Researcher: The target is P53 and DNA damage-regulated protein 1, with this sequence: MEKDLDAERANIEIAAEEVAEAKQYLIDLDRRKNQYREARRKILSTQPEEDLWILSGGSTFVSCELSHSDTLKYFEWRLQQCDNEIEEAREDLKLKVAALAELEGADSALARLYEGFKLKEMP

The starting antibody Fv, with its heavy chain (HC) and light chain (LC) each numbered sequentially, is: VH: QVQLQESGPGLVKPSETLSLTCTVSGFSISSYDWHWVRQAPGKGLEWLGVIATNGDTFYNTPFTSRLTISVDTSKNQFSLKLSSVTAADTAVYYCARSWTSYLDHWGQGTLVTVSS VL: EIVLTQSPDFQSVTPKEKVTITCRASQSSGTSPHWYQQKPDQSPKLLIKHAKFPASGIPSRFSGSGSGTDFTLTINSLEAEDAATYYCQQEYLFSFTFGQGTKLEIK

Co-folded model of the target and the binder:
């Protein structure tokens, strides 16, 4: 009984860390998507003959070596792949949240049983 | 679940064309980007090129004149042709899949030796 | 094209020690490198995505960090099975580049 409860707590901690990591991954993907969207917007507003600057590191633009049309094609490709990766990451997060909820439900049931025993011993 | 398997001749003569095929199982080839990467004996990984979902190809600069990557969706396969090979092209050749910027699935690799 | 330079090229380490491998990009690209592990006679295996996010099934002793041009892979308590060559890789404008690799051996 006590050994099984300790194992359940360890499993809950692992599952909780997986949820937190999956959430952070989505935050990072959303940030990267916004960076690509900003780069694409800049390219669309730039004449084909002008120097192109691509957002780098979130604070700096660098000169682009590709043609205007190839640079647009690159960022549209990256945006589409970002959307697909975000969708997969959302499904992964959903599964991890469900797994954590299952473990927490089992732990709560065991905890209520244990606390019920303690309450009976109290006058 | 996604599996990649390289196939082709293990020995190719100098000046001839190296030809490899990667067979993909567990997923449709039309939904991902597909890469060839090689590794000379005792050396590091060298990216050769990619074919994107829309059929566009992008090659590492030293290979642009010799490399062709193509896809056969009916067989769920993609292929490498590297022309005019020399002993410097002796390597283990890997096929790999990318979803975004990382290569998440790799074949087992196949050694191709260029020798007379 | 971005050049990725790893350091060190080779390291001999004692089990249970902390190991740090660096990857330096020649310029910042707005993307972050990924890390791969290649054990002898095996295919590379994705280890860390986007500089800091472990791939599915990767042991918690592996972590990554960094931003801009400087990135680090850390193994917090080296195990014997971690003897391998480690590569960073980055994509920039349809160009995929690998670092030269860092080989770890167990003393």
């Amino acid at each position: 009984m006590e050994k099984d409860l300790d194992a359940e707590r360890a499993n809950i901690e692992i599952a909780a860390e997986e949820v937190a990591e999956a959430k952070q991954y989505l935050i990072d993907l959303d940030r990267r998507k916004n960076q690509y969207r900003e780069a694409r917007r800049k390219i669309l507003s730039t004449q084909p003959e002008e120097d192109l600057w691509i957002l780098s590191g979130g604070s700096t633009f660098v000169s682009c070596e590709l043609s205007h049309s190839d640079t647009l094609k690159y960022f549209e490709w990256r945006l589409q792949q970002c959307d697909n990766e975000i969708e997969e990451a959302r499904e992964d997060l959903k599964l991890k949240v469900a797994a954590l909820a299952e473990l927490e439900g089992a732990d709560s049931a065991l905890a209520r049983l244990y606390e019920g025993f303690k309450l009976k011993e109290m006058p | 679940q996604v599996q990649l398997q390289e196939s082709g001749p293990g020995l190719v003569k100098p000046s001839e064309t190296l030809s490899l095929t990667c067979t993909v199982s567990g997923f449709s080839i039309s939904s991902y980007d597909w890469h060839w990467v090689r590794q000379a004996p005792g050396k590091g990984l060298e990216w050769l090129g990619v074919i994107a979902t829309n059929g566009d190809t992008f090659y590492n600069t030293p290979f642009t004149s010799r490399l062709t990557i193509s896809v056969d969706t009916s067989k769920n396969q993609f292929s490498l042709k590297l022309s005019s090979v020399t002993a410097a092209d002796t390597a283990v050749y890997y096929c790999a899949r990318s979803w975004t910027s990382y290569l998440d699935h790799w074949g087992q690799g196949t050694l191709v030796t260029v020798s007379s | 094209e971005i050049v990725l330079t790893q350091s060190p090229d080779f390291q001999s380490v004692t089990p249970k020690e902390k190991v740090t491998i660096t990857c330096r990009a020649s310029q910042s690209s707005g993307t972050s490198p990924h890390w791969y592990q290649q054990k002898p006679d095996q295919s590379p295996k994705l280890l860390i995505k986007h500089a800091k996010f472990p791939a599915s099934g990767i042991p918690s002793r592996f972590s990554g960090s960094g931003s801009g041009t400087d990135f680090t892979l850390t193994i917090n308590s080296l195990e014997a099975e971690d003897a391998a060559t480690y590569y960073c890789q980055q994509e920039y404008l349809f160009s995929f580049t690998f670092g030269q690799g860092t080989k770890l051996e167990i003393k």

Modeller: All structures and binding effects here are computed predictions, not measurements.

Researcher: Would LC F53D, in CDR-L2, bind the target better or worse than the starting design, our reference?

Modeller: Far worse, by prediction. LC F53 lies against target Q24, Y25 and D28, whereas the variant has no reliable pose. Aspartate removes the aromatic surface and would put a negative charge near target D28, and either could be costly.

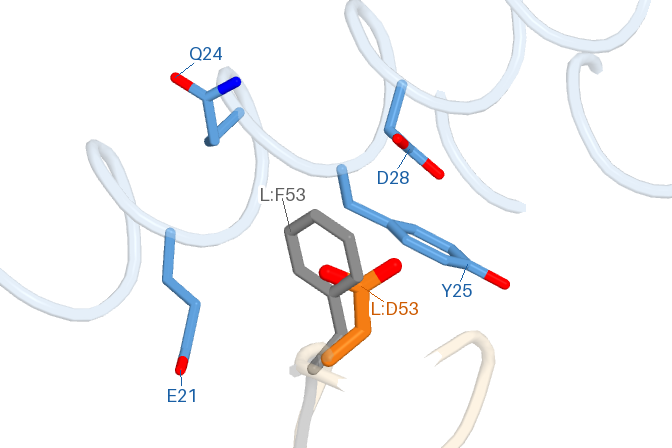
LC F53D near target Q24, Y25 and D28, with the old side chain gray, the new one orange and target residues blue. Only one of the repeated predictions is pictured each time, with dashes for its possible hydrogen bonds; a bond that most other predictions lack is treated as absent in the text.

Researcher: What's the predicted effect of HC D56K, in CDR-H2, on binding?

Modeller: Strongly negative. HC D56 only grazes target K73, yet with lysine the complex cannot be placed confidently. So light a contact explains little, although reversing the charge may turn attraction to that target lysine into repulsion.

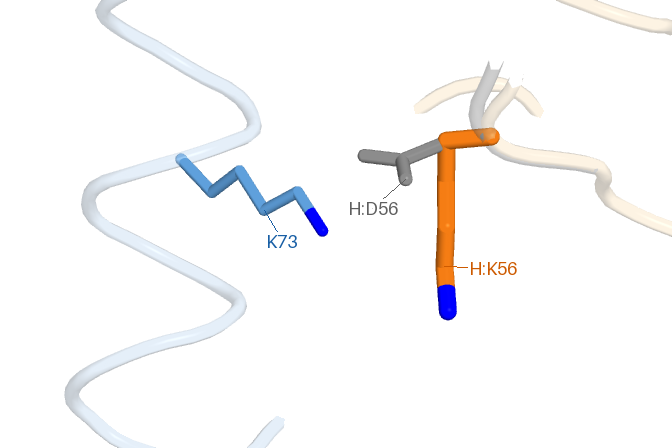
HC D56K beside target K73.

Researcher: Is the framework variant LC K49T a better binder than the reference?

Modeller: No, it's expected to be a much poorer one. LC K49 rests against target Y25 and hydrogen-bonds to it. The variant yields no dependable pose, but threonine is probably too short to do either job.

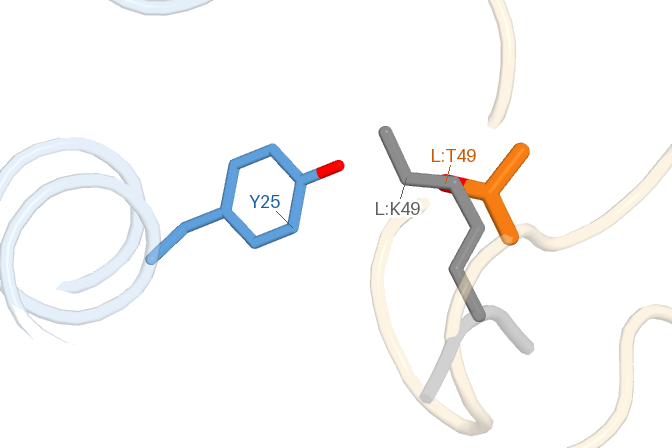
LC K49T next to target Y25.

Researcher: Up, down or flat: how does HC Y102L, in CDR-H3, affect predicted binding?

Modeller: Flat, so the reference stays. HC Y102 hydrogen-bonds to target E85, while leucine just brushes target Y25 and E85. That hydrogen bond appears dispensable, at least when a sizeable uncharged residue fills the position.

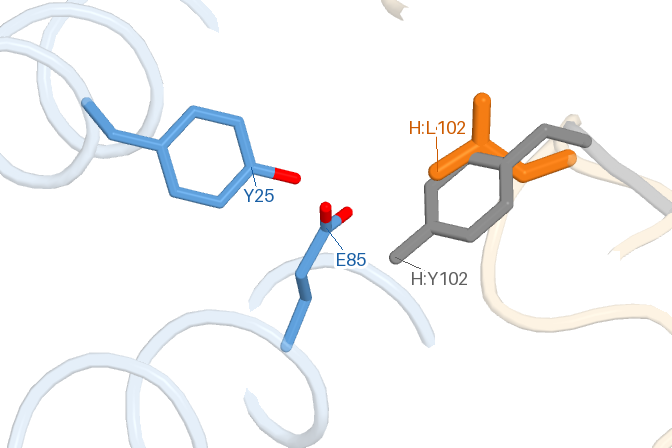
HC Y102L with target Y25 and E85.

Researcher: Would HC Y102D bind better or worse than the reference?

Modeller: Far worse in the predictions, with no convincing pose to show what replaces the bond to target E85. Since leucine gives up that bond harmlessly, the likelier problem is a small, negatively charged side chain facing a glutamate.

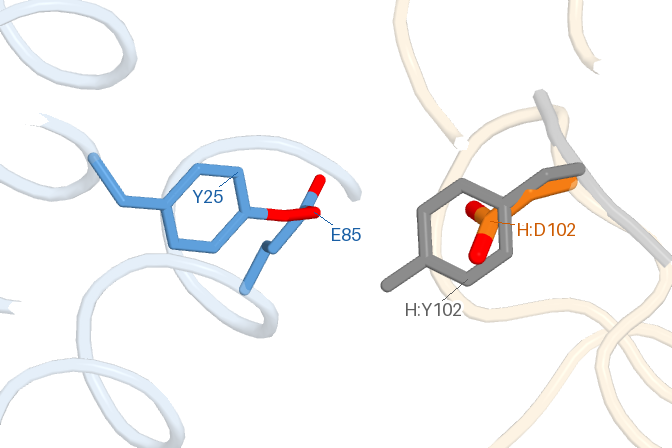
HC Y102D with target Y25 and E85.

Researcher: In brief, what's the effect of LC F94Y, in CDR-L3?

Modeller: Strongly negative for modelled binding. LC F94 nestles against target L66, Y74 and W77, and the variant's placement is uncertain. Tyrosine adds only a hydroxyl, which suggests that this largely hydrophobic spot resists extra length or polarity.

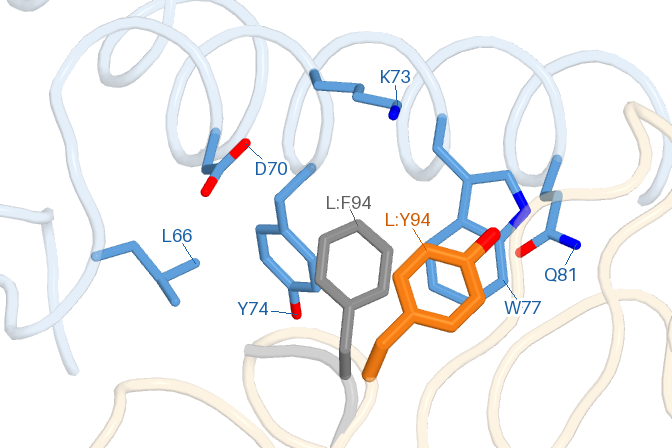
LC F94Y among target L66, Y74 and W77.

Researcher: Is its neighbour LC L93I an improvement on the reference?

Modeller: No, it's predicted to be a poorer binder. LC L93 contacts target I54, L66 and Y74, with a backbone hydrogen bond to Y74. Isoleucine gives no trustworthy pose. It is similarly hydrophobic but branches closer to the backbone, so shape may be the issue.

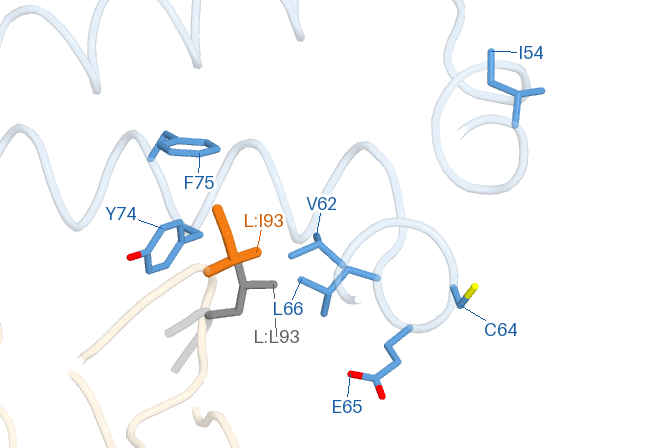
LC L93I near target I54, L66 and Y74.

Researcher: Does LC S32R, in CDR-L1, send computed binding up, down or leave it flat?

Modeller: Flat. The serine has no lasting contact, while arginine leans on target Y25 and forms a salt bridge with target D28. LC K49 also gains contact with target E88, and LC E91 with target W77. These additions don't explain the unchanged result; perhaps the cost of desolvating and ordering arginine cancels them. The mutation is not kept.

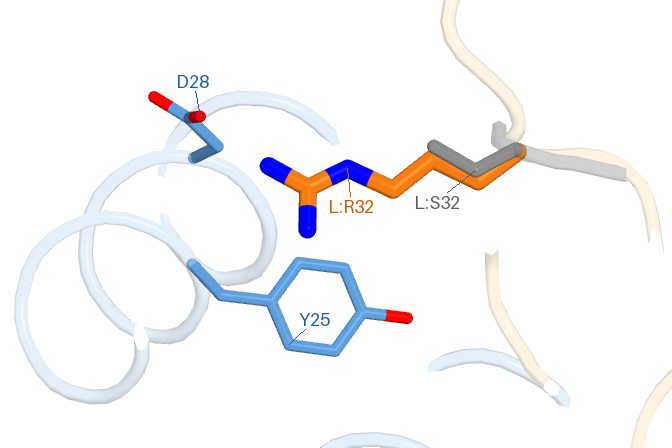
LC S32R beside target Y25 and D28.

Researcher: Would HC D33E, in CDR-H1, bind the target better or worse than the reference?

Modeller: Worse, according to the prediction. HC D33 hydrogen-bonds to target W77 and Q81 and sits against the tryptophan. With glutamate, no clear pose emerges. The charge is the same, so the extra methylene probably spoils the hydrogen-bond geometry.

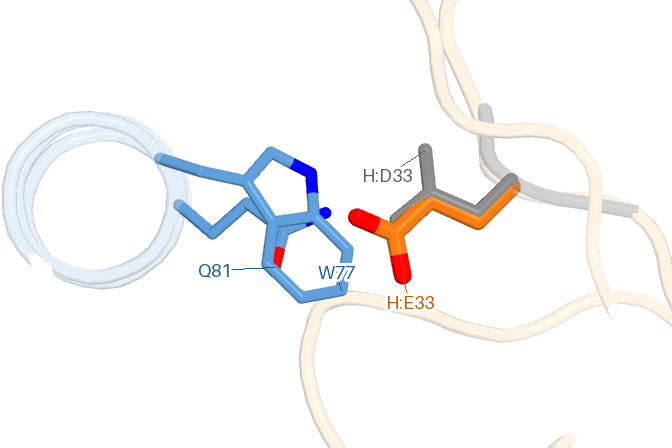
HC D33E with target W77 and Q81.

Researcher: What's the effect of LC L93R on binding to the target?

Modeller: Strongly negative, as modelled, and the variant's position on the target is unresolved. Arginine would bring a charge to the hydrophobic patch of target I54, L66 and Y74 that leucine occupies. Together with the isoleucine round, this suggests that both shape and nonpolar character matter.

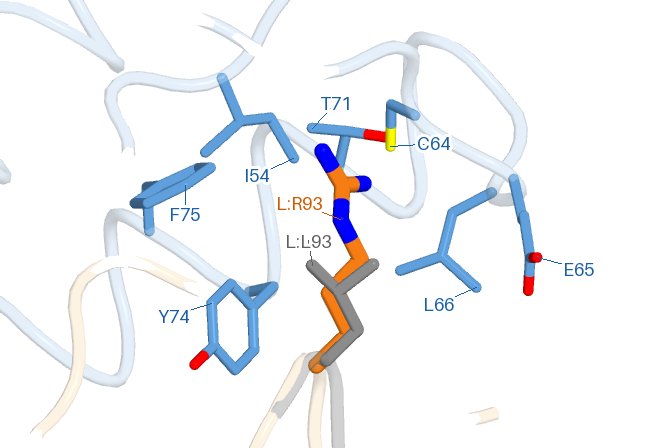
LC L93R near target I54, L66 and Y74.

Researcher: Is the version with HC T100A, in CDR-H3, a better binder than the reference?

Modeller: Yes, it's predicted to be the better binder, and it becomes the reference. Threonine touches target Q81 and E85; alanine fits against target N84 and E85 and makes a backbone hydrogen bond to Q81. HC W99 also picks up target E87, and LC E91 picks up target W77. The smaller side chain may let the loop settle closer to the helix.

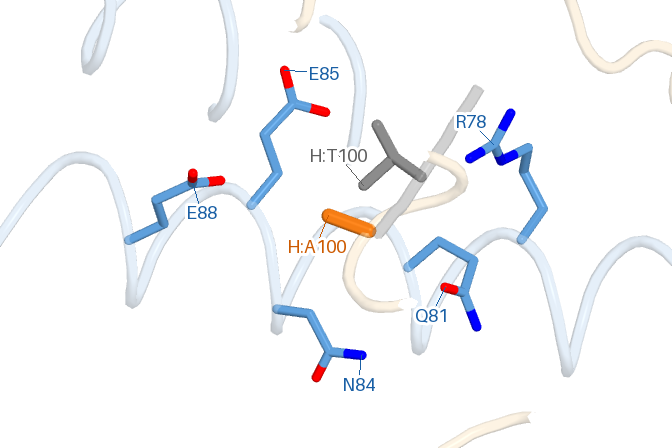
HC T100A with target Q81, N84 and E85.

Researcher: Up, down or flat: how does adding LC G30D, in CDR-L1, to that reference affect binding?

Modeller: Up, as computed, so it is carried forward. Aspartate keeps glycine's backbone hydrogen bond to target R32, lies against target R32 and Y36, and hydrogen-bonds to Y36. An acid plausibly suits this pairing of a positive charge and a hydroxyl. Elsewhere, HC F58 gains contact with target W77, while LC S28 loses its backbone bond to target S56 and LC L93 leaves target L66.

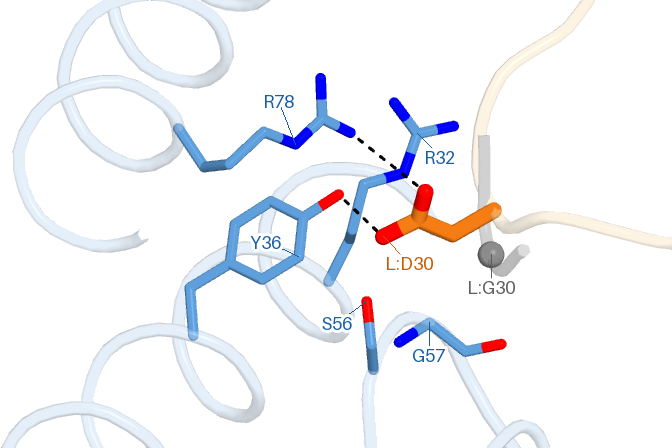
LC G30D near target R32, Y36 and G57.

Researcher: With both mutations in place, would the LC F94A variant bind the target better or worse than the reference?

Modeller: It's expected to bind better, and the mutation joins the reference. Going into this round, LC F94 contacts target L66, D70, K73 and Y74; alanine tucks against target Y74 and W77. HC T57 gains a backbone hydrogen bond to target K73, while LC L93 loses its own to target Y74. Tyrosine fares badly here, albeit in the starting design, so less bulk may help the neighbouring loops seat themselves.

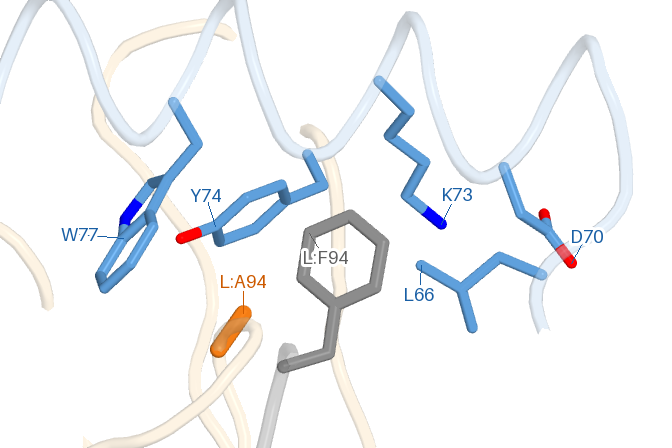
LC F94A among target L66, K73, Y74 and W77.

Researcher: Against the updated reference, what's the effect of HC F58R, in CDR-H2?

Modeller: Strongly negative for predicted binding. HC F58 presses against target K73, Y74 and W77, and the variant lacks a credible pose. Arginine likely sacrifices aromatic packing while placing a positive charge beside the target's lysine.

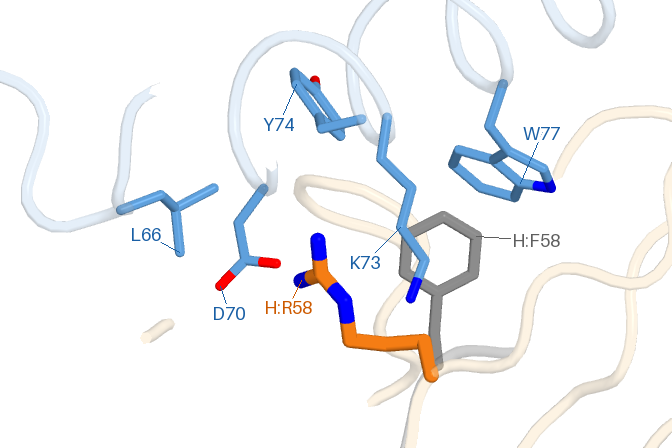
HC F58R with target K73, Y74 and W77.

Researcher: Is the version with LC E91D, in CDR-L3, a better binder than the reference?

Modeller: No, it's modelled as a poorer binder, so glutamate stays. Aspartate keeps the salt bridge to target R78 but loses contact with target W77, and the pose shifts. HC D33 and HC V50 now lie against target W77, and HC W99 gains a backbone hydrogen bond to target N84. However, HC T57 loses its bond to target K73, HC A100 leaves target N84, and HC Y102 no longer rests on target E88. The shorter acid may pull the antibody out of position to hold the bridge.

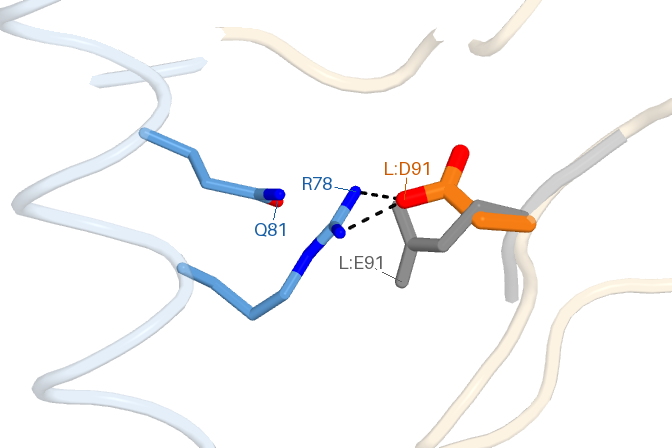
LC E91D beside target R78 and Q81.

Researcher: Which design ranks best overall?

Modeller: HC T100A + LC G30D + LC F94A, which is predicted to bind far better than the start, with moderate confidence in its interface. Its sequence is: VH: QVQLQESGPGLVKPSETLSLTCTVSGFSISSYDWHWVRQAPGKGLEWLGVIATNGDTFYNTPFTSRLTISVDTSKNQFSLKLSSVTAADTAVYYCARSWASYLDHWGQGTLVTVSS VL: EIVLTQSPDFQSVTPKEKVTITCRASQSSDTSPHWYQQKPDQSPKLLIKHAKFPASGIPSRFSGSGSGTDFTLTINSLEAEDAATYYCQQEYLASFTFGQGTKLEIK

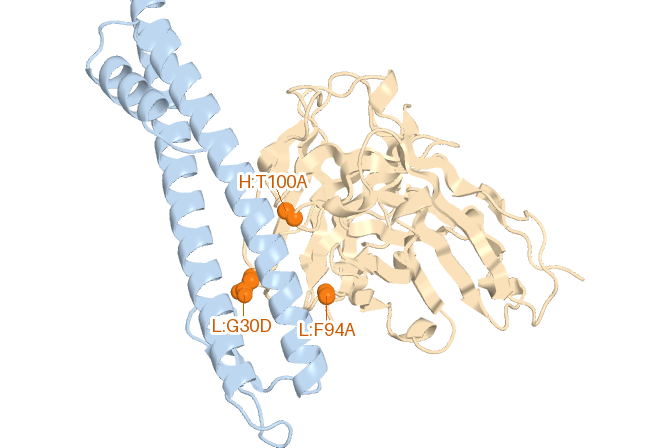
The whole final complex, with the target pale blue, the binder pale orange and the side chains of HC A100, LC D30 and LC A94 as orange spheres.

Researcher: What does this target want from a binder?

Modeller: The predictions favor nonpolar packing around target Y74 and W77, supplied by aromatic rings at HC F58 and LC F96, leucine at LC 93 and a small alanine at LC 94. Along target N84 to E88, they favor alanine at HC 100 beside the bulky HC W99, with polar contacts from LC K49 and LC H50. HC 102 accepts tyrosine or, in the starting design, leucine. Target Y25 is best met by keeping the ring of LC F53.

They also favor acids of suitable reach: aspartate at LC 30 for target R32 and Y36, aspartate at HC 33 for target W77 and Q81, aspartate at HC 56 near target K73, and the longer glutamate at LC 91 for target R78.

They argue against acids facing target D28 or E85, positive charges near target K73 or at LC 93, threonine at LC 49, and added bulk at LC 94. Even conservative swaps can weaken predicted binding here, and extra contacts alone need not improve it.